A minibinder against a Parapedobacter PIN-family toxin

The target is a putative PIN-family toxin component of a toxin-antitoxin system from Parapedobacter, possibly a single domain of the protein.

Target sequence: MARSHKKALVIDTNWYISATINRASRRTLYNLLSNPMYTILYCDELIEEYKAVILRDKFKKYIRLQQAKRFIELIIPILSFVKIKSDVRASRDSNDNYLLSLSKDGAADYLITGDPDLLVLKQYGQTKILTMKEFLEI

Starting design: LSRAEALRRLKRFFRENFPDVRERRRAARAAGDGDDEVEAYLTRFDDDAEDEDDDDDEFDDEEE

Structure prediction before any mutation:
Amino acid sequence: MARSHKKALVIDTNWYISATINRASRRTLYNLLSNPMYTILYCDELIEEYKAVILRDKFKKYIRLQQAKRFIELIIPILSFVKIKSDVRASRDSNDNYLLSLSKDGAADYLITGDPDLLVLKQYGQTKILTMKEFLEI
Amino acid sequence: LSRAEALRRLKRFFRENFPDVRERRRAARAAGDGDDEVEAYLTRFDDDAEDEDDDDDEFDDEEE
Repeated sequence: MARSHKKALVIDTNWYISATINRASRRTLYNLLSNPMYTILYCDELIEEYKAVILRDKFKKYIRLQQAKRFIELIIPILSFVKIKSDVRASRDSNDNYLLSLSKDGAADYLITGDPDLLVLKQYGQTKILTMKEFLEI
Repeated sequence: LSRAEALRRLKRFFRENFPDVRERRRAARAAGDGDDEVEAYLTRFDDDAEDEDDDDDEFDDEEE
């Protein structure tokens, strides 16, 4: 019988993007990554979404492509991989459904996001959906 | 690769690369070339409202 009190977290892809550019976001993300009480989940779809966003021309004035690629290489060994199997269609924005699938298939306790289309759900199965500010106040 | 070593490598990456990214962001804003959508994207989460000109970087631990 496992006696881990670790919380499983899914962090919205937007936080990873923000952390590569914004100091406060990066500090917050690093603190979560380094906290031994958290297991932070990811999937292939999250990585592909990060890549799709960061390659947009509007981001090139802020971060170089090789910096973004290196960030991914360094963060993946810290995260816990989940192979998504569920086909979740609960969100109005189909681009966000992989976060719900990841949460379900990874048995996440929390999905941390600023996306109103996800926040409106409040909860999905066992997963509580909240902002980073709300999560840090727990 | 241990979790502790992975975290140390990530911290070093931030230390080595964030000053460049921060400088490019400041330069874009100073030239009026900032992207309003990117800036809104970066600031729509409450915990990133800290002043952008903070020069203290917690990842900058050079002294042993």

The binder has 64 residues and meets the target with two helices and several loops. Helix 1 runs past target Tyr30, Phe71 and Ile78 toward Arg64. Helix 2 lies against target Asn14, Ile21 and Phe59, and the acidic tail reaches target Arg27. All structures and binding outcomes here are computer predictions, not measurements.

Trial 1. For L10W, D20L and Y41S together, predicted binding is far lower, and the starting design remains the working design. In helix 1, Leu10 sits against target Tyr30, Phe71 and Ile78, and Asp20 pairs with target Arg64. Tyr41 in helix 2 hydrogen-bonds to target Asn14. The variant has no reliable pose, so the cause is unresolved.

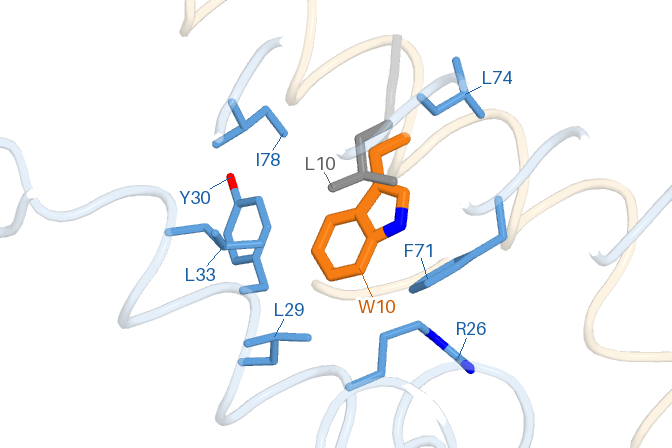
L10W near target Tyr30, Phe71 and Ile78, with the old side chain gray, the new one orange and target residues blue. These views use one predicted model apiece and draw its polar contacts as dashes; only those that persist from model to model count as bonds in the text.

Trial 2. What D20T produces is much weaker predicted binding, and it is dropped. Asp20 forms a salt bridge with target Arg64 and a hydrogen bond with Gln67, whereas the threonine variant cannot be placed with confidence. The short, neutral side chain probably cannot stand in for the carboxylate.

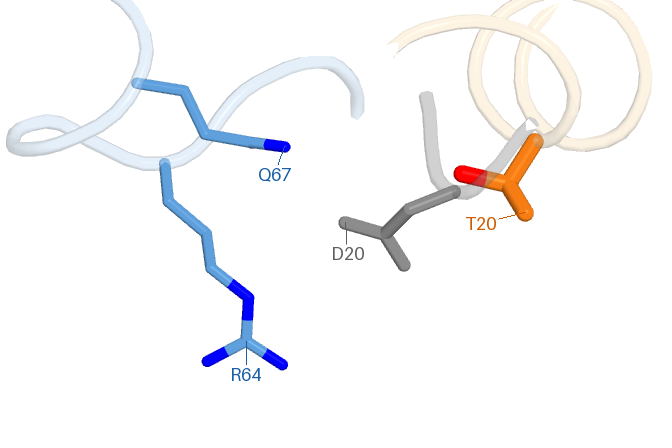
D20T with target Arg64 and Gln67.

Trial 3. Computed affinity following R24I turns out lower. Arg24 in helix 1 hydrogen-bonds to the backbone of target Lys60, despite the like charge of Arg64 nearby. Isoleucine instead touches target Ile21 and Tyr62, and the pose shifts. The arginine's long polar reach may outweigh the repulsion, and it stays.

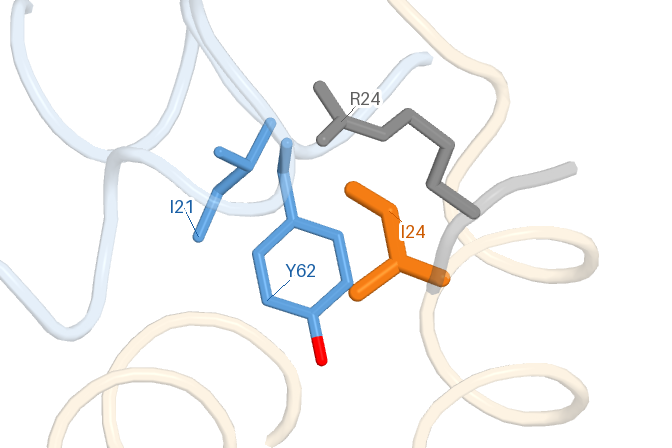
R24I with target Ile21 and Tyr62, the old binder overlaid on the new pose.

Trial 4. For D35E with Y41T, predicted binding is lower, and neither is kept. Asp35, in the loop between the helices, touches target Lys58 and makes a backbone hydrogen bond to Tyr62, while glutamate only grazes Lys61 and Tyr62. Thr41 loses the tyrosine's hold on target Asn14, Ile17 and Phe59. Either loss could be responsible.

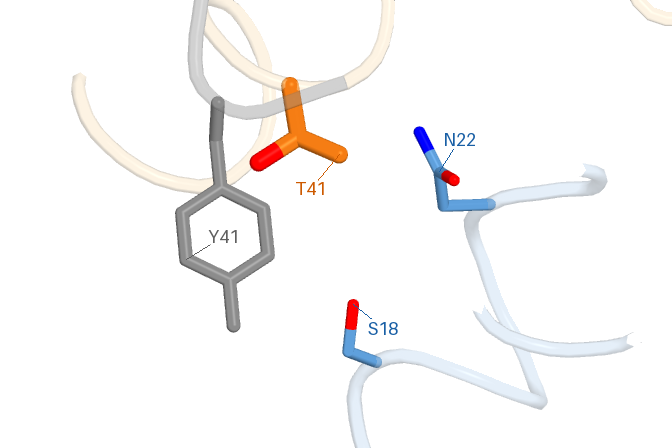
Y41T near target Ser18 and Asn22, the old binder overlaid on the new pose.

Trial 5. What L1K produces is essentially unaltered predicted binding, so the working design stands. The N-terminal leucine rests on target Pro77, and lysine finds no lasting partner. This edge contact appears dispensable.

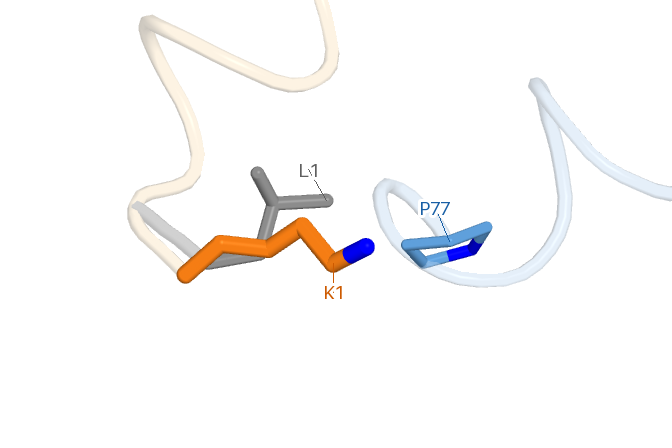
L1K beside target Pro77.

Trial 6. Computed affinity following L10F, F18L and D46E turns out lower, and the set is dropped. Phe10 reaches target Leu33, Leu74 and Ile75 but gives up Tyr30. Leu18 in helix 1 keeps target Arg26 and loses Arg23, while loop position 46 stays unengaged. The binder's Asp20 also loses its bond to target Gln67, so the larger ring may disturb the helix's seating, though it is not tested alone.

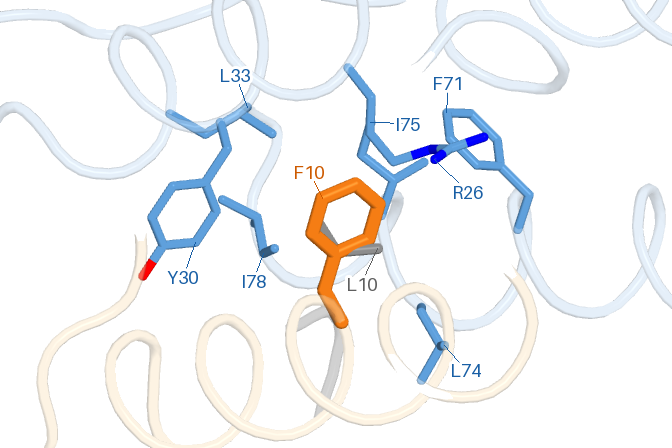
L10F among target Tyr30, Leu33, Phe71, Leu74, Ile75 and Ile78.

Trial 7. For F45V, predicted binding is about steady, and Phe45 stays. Valine at this helix 2 position still meets target Asn14 and Trp15, exchanging Gly114 for Ser18. A smaller hydrophobic side chain seems sufficient.

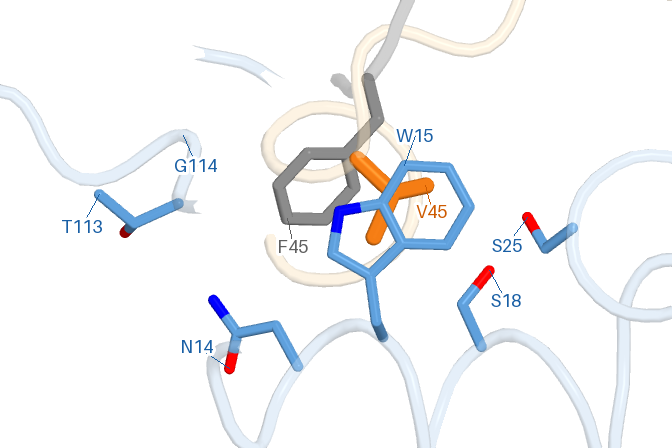
F45V with target Asn14, Trp15, Ser18 and Gly114.

Trial 8. What A6Y and R25M produce, both in helix 1, is much the same predicted binding, and neither is adopted. Tyr6 extends alanine's contact with target Ile78 to Leu74 and Pro77, while Met25 lies against target Tyr62 as arginine does. The added hydrophobic contact brings no evident net gain.

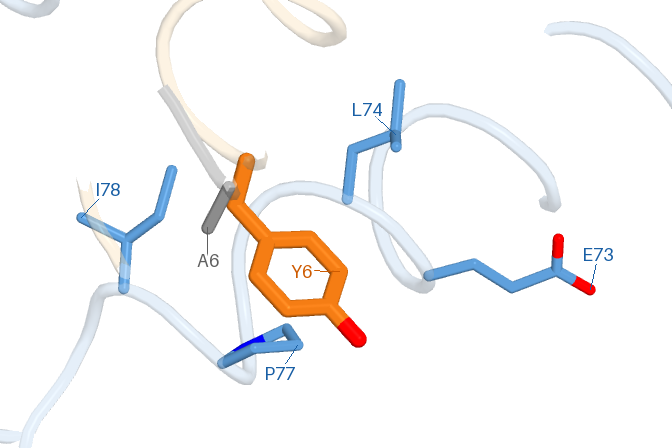
A6Y with target Leu74, Pro77 and Ile78.

Trial 9. Computed affinity following A28L turns out higher, and this becomes the working design. Ala28 in helix 1 hardly reaches target Lys61 and Tyr62, whereas leucine settles against both, probably filling spare room beside the ring and the lysine's hydrocarbon stem. The binder's Glu39 gains a hydrogen bond to Tyr62, though its Asp33 loses a salt bridge with Lys61.

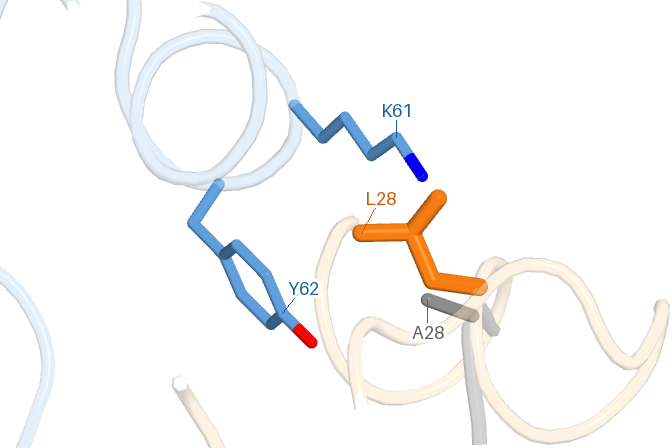
A28L with target Lys61 and Tyr62.

Trial 10. For F18W with R24N, predicted binding is far lower, and both are dropped. Trp18 meets target Arg26 as phenylalanine does, but Asn24 gives up arginine's contacts with target Lys61 and Arg64 and only brushes Tyr62. The pose shifts, and the binder's Asp20 loses its bonds to target Arg64 and Gln67. This fits a supporting role for Arg24, without clearing the tryptophan.

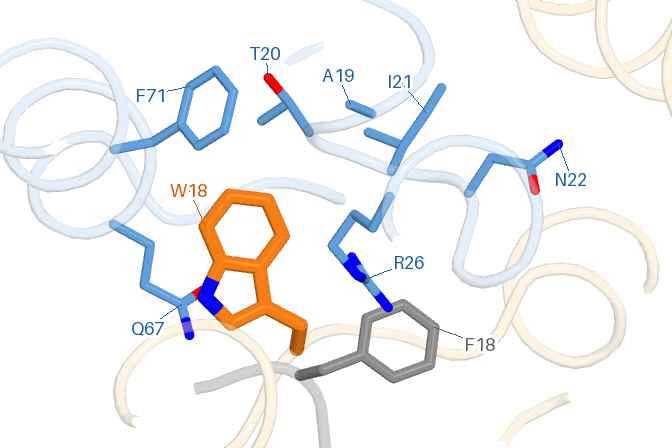
F18W near target Ile21, Arg26, Gln67 and Phe71.

Trial 11. What F18Q, G34A and L42Y produce is tighter predicted binding, and all join the working design. Where phenylalanine only leans on target Arg26, Gln18 hydrogen-bonds to it and touches Arg23. In helix 2, Tyr42 keeps leucine's contact with target Ile21, bonds to that residue's backbone and reaches Tyr62. Loop residue 34 skims Tyr62 both before and after. The new hydrogen bonds plausibly help, but the credit cannot be divided.

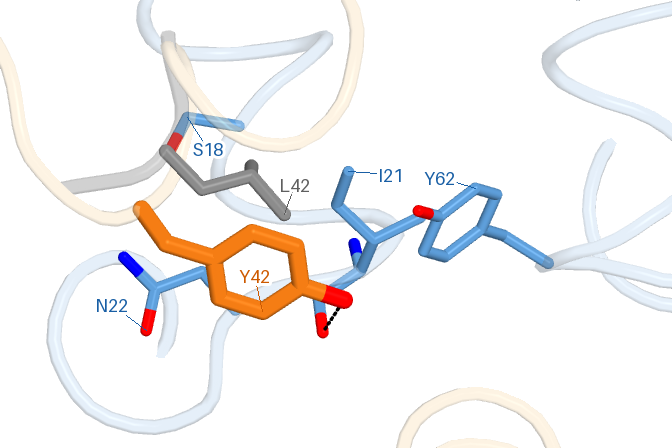
L42Y with target Ser18, Ile21, Asn22 and Tyr62.

Trial 12. Computed affinity following A6R and N17T turns out higher, and both are carried forward. Arg6 keeps alanine's contact with target Ile78 and hydrogen-bonds to the backbone of Pro77, which tyrosine at this position does not do. Thr17 in helix 1 still touches target Gln67, but trades asparagine's hydrogen bond there for one to Arg26. Either replacement may supply the gain.

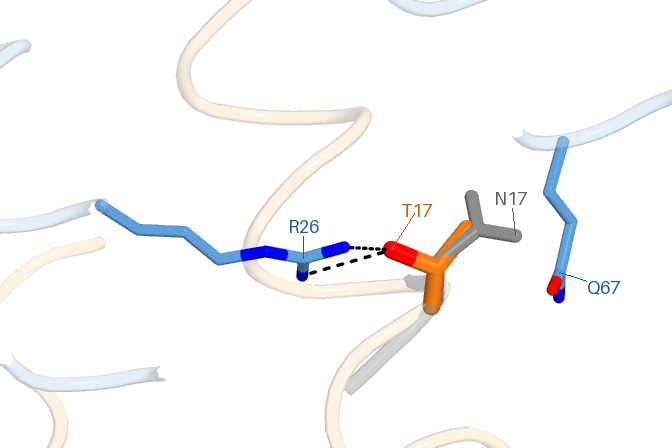
N17T with target Arg26 and Gln67.

Trial 13. For R9M with R24W, predicted binding is far lower, and neither is kept. Met9 in helix 1 removes a positive charge near target Arg70 and touches Leu74. Trp24 meets target Tyr62 but lacks arginine's bond to the Lys61 backbone, and the binder's Asp20 again loses Arg64 and Gln67. Given the other results at position 24, losing Arg24 is the likelier cause.

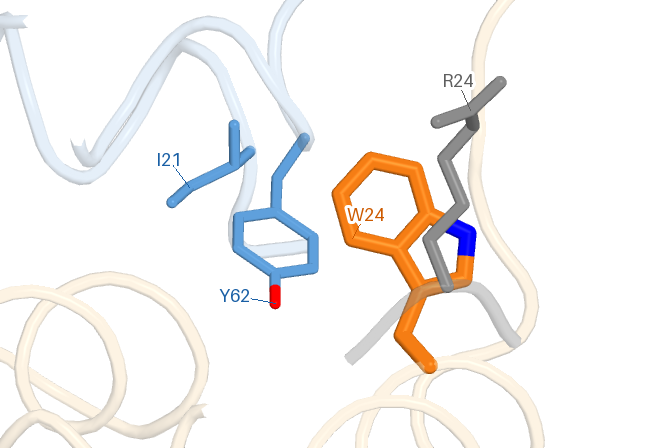
R24W with target Ile21 and Tyr62, the old binder overlaid on the new pose.

Trial 14. What D35E produces on its own is much weaker predicted binding, so Asp35 stays. Glutamate has the same charge, yet it scarcely touches target Lys58, the backbone bond to Tyr62 disappears and the pose shifts. The extra methylene probably does not fit this loop's geometry.

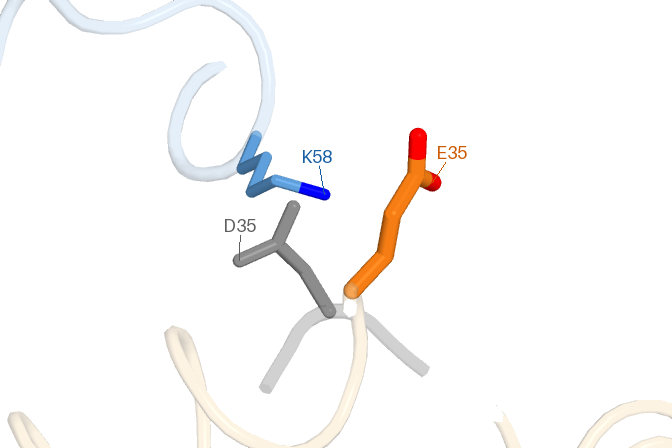
D35E with target Lys58, the old binder overlaid on the new pose.

Trial 15. Computed affinity following D20T, E39M and D57E turns out far lower, and the set is dropped. Thr20 touches target Arg64 without aspartate's salt bridge or its bond to Gln67. Met39 in helix 2 loses glutamate's hydrogen bond to target Tyr62, and tail residue 57 loses a marginal contact with target Arg23. Trial 2 suggests that D20T could be enough to explain this.

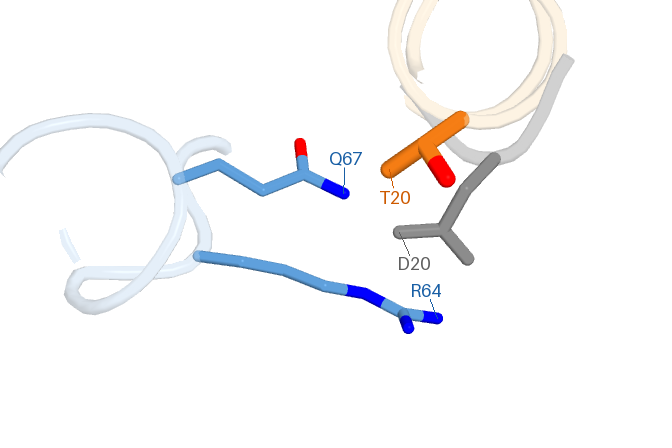
D20T with target Arg64 and Gln67.

Trial 16. For L7W, predicted binding is far lower, and Leu7 stays. This helix 1 leucine nestles among target Tyr30, Leu33, Ser34 and Ile78, while tryptophan retains only Tyr30 and Ser34. The binder's Arg3 also loses its bond to the Ile78 backbone. The indole is probably too bulky for this hollow.

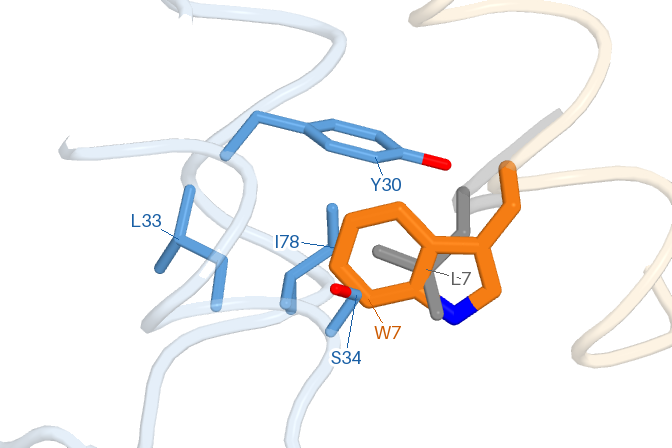
L7W with target Tyr30, Leu33, Ser34 and Ile78.

Trial 17. What D35N produces is practically unaltered predicted binding, and the working design stands. Asparagine preserves the contact with target Lys58 and the backbone bond to Tyr62. Set beside glutamate, this suggests that length matters more than charge here.

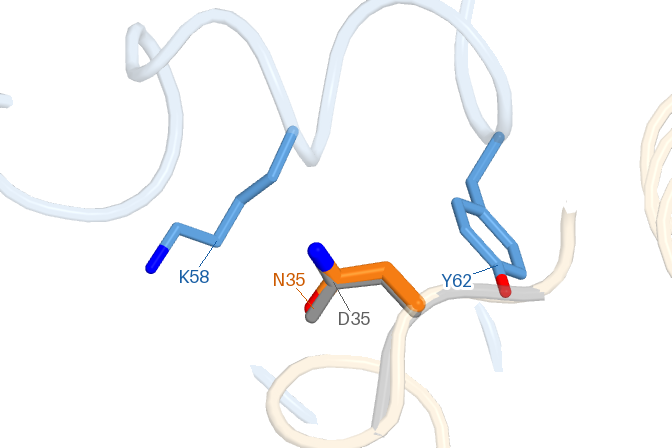
D35N with target Lys58 and Tyr62.

Trial 18. Computed affinity following Y42I and E50N turns out lower, and neither is kept. Ile42 still meets target Ile21, Asn22 and Tyr62 and makes a backbone bond to Asn22, but tyrosine's bond to the Ile21 backbone is gone. The binder's Tyr41 also loses its bond to target Asn14. Loop position 50 has no stable target contact either way, which points tentatively to the loss of Tyr42.

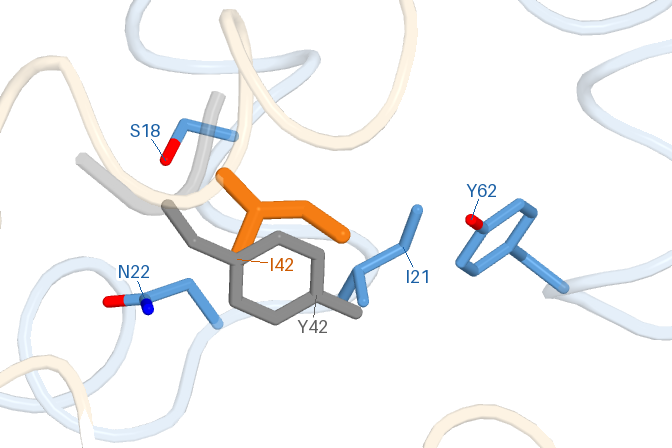
Y42I with target Ser18, Ile21, Asn22 and Tyr62.

The best design is that of trial 12, carrying A6R, N17T, F18Q, A28L, G34A and L42Y. It is predicted to bind far better than the start, with a confidently modelled interface.

Final design: LSRAERLRRLKRFFRETQPDVRERRRALRAAGDADDEVEAYYTRFDDDAEDEDDDDDEFDDEEE

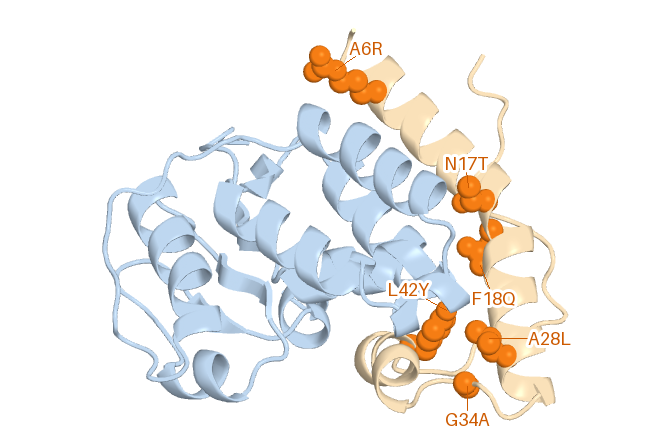
The final complex, target pale blue and binder pale orange, with side chains that differ from the start as orange spheres.

Against this target, the predictions favor a hydrophobic face on helix 1, with Leu7, Leu10, Phe13 and Phe14 covering the patch around target Tyr30, Phe71 and Ile78. Further along, they favor a carboxylate at binder position 20 for target Arg64 and Gln67, with Arg24 nearby to reach the target backbone. Around target Tyr62, they favor leucine at binder position 28 and a short aspartate or asparagine at 35.

With less certainty, since these were changed in groups, the predictions favor tyrosines at binder positions 41 and 42 for the target's Asn14 to Asn22 stretch, small or slender polar residues at 17 and 18 for target Arg26, and arginine at 6 for the target's Pro77 backbone. Binder positions 1 and 45 tolerate the replacements tried. The predictions weigh against tryptophan at 7, glutamate at 35, giving up Asp20 or Arg24, and probably aromatic bulk at 10.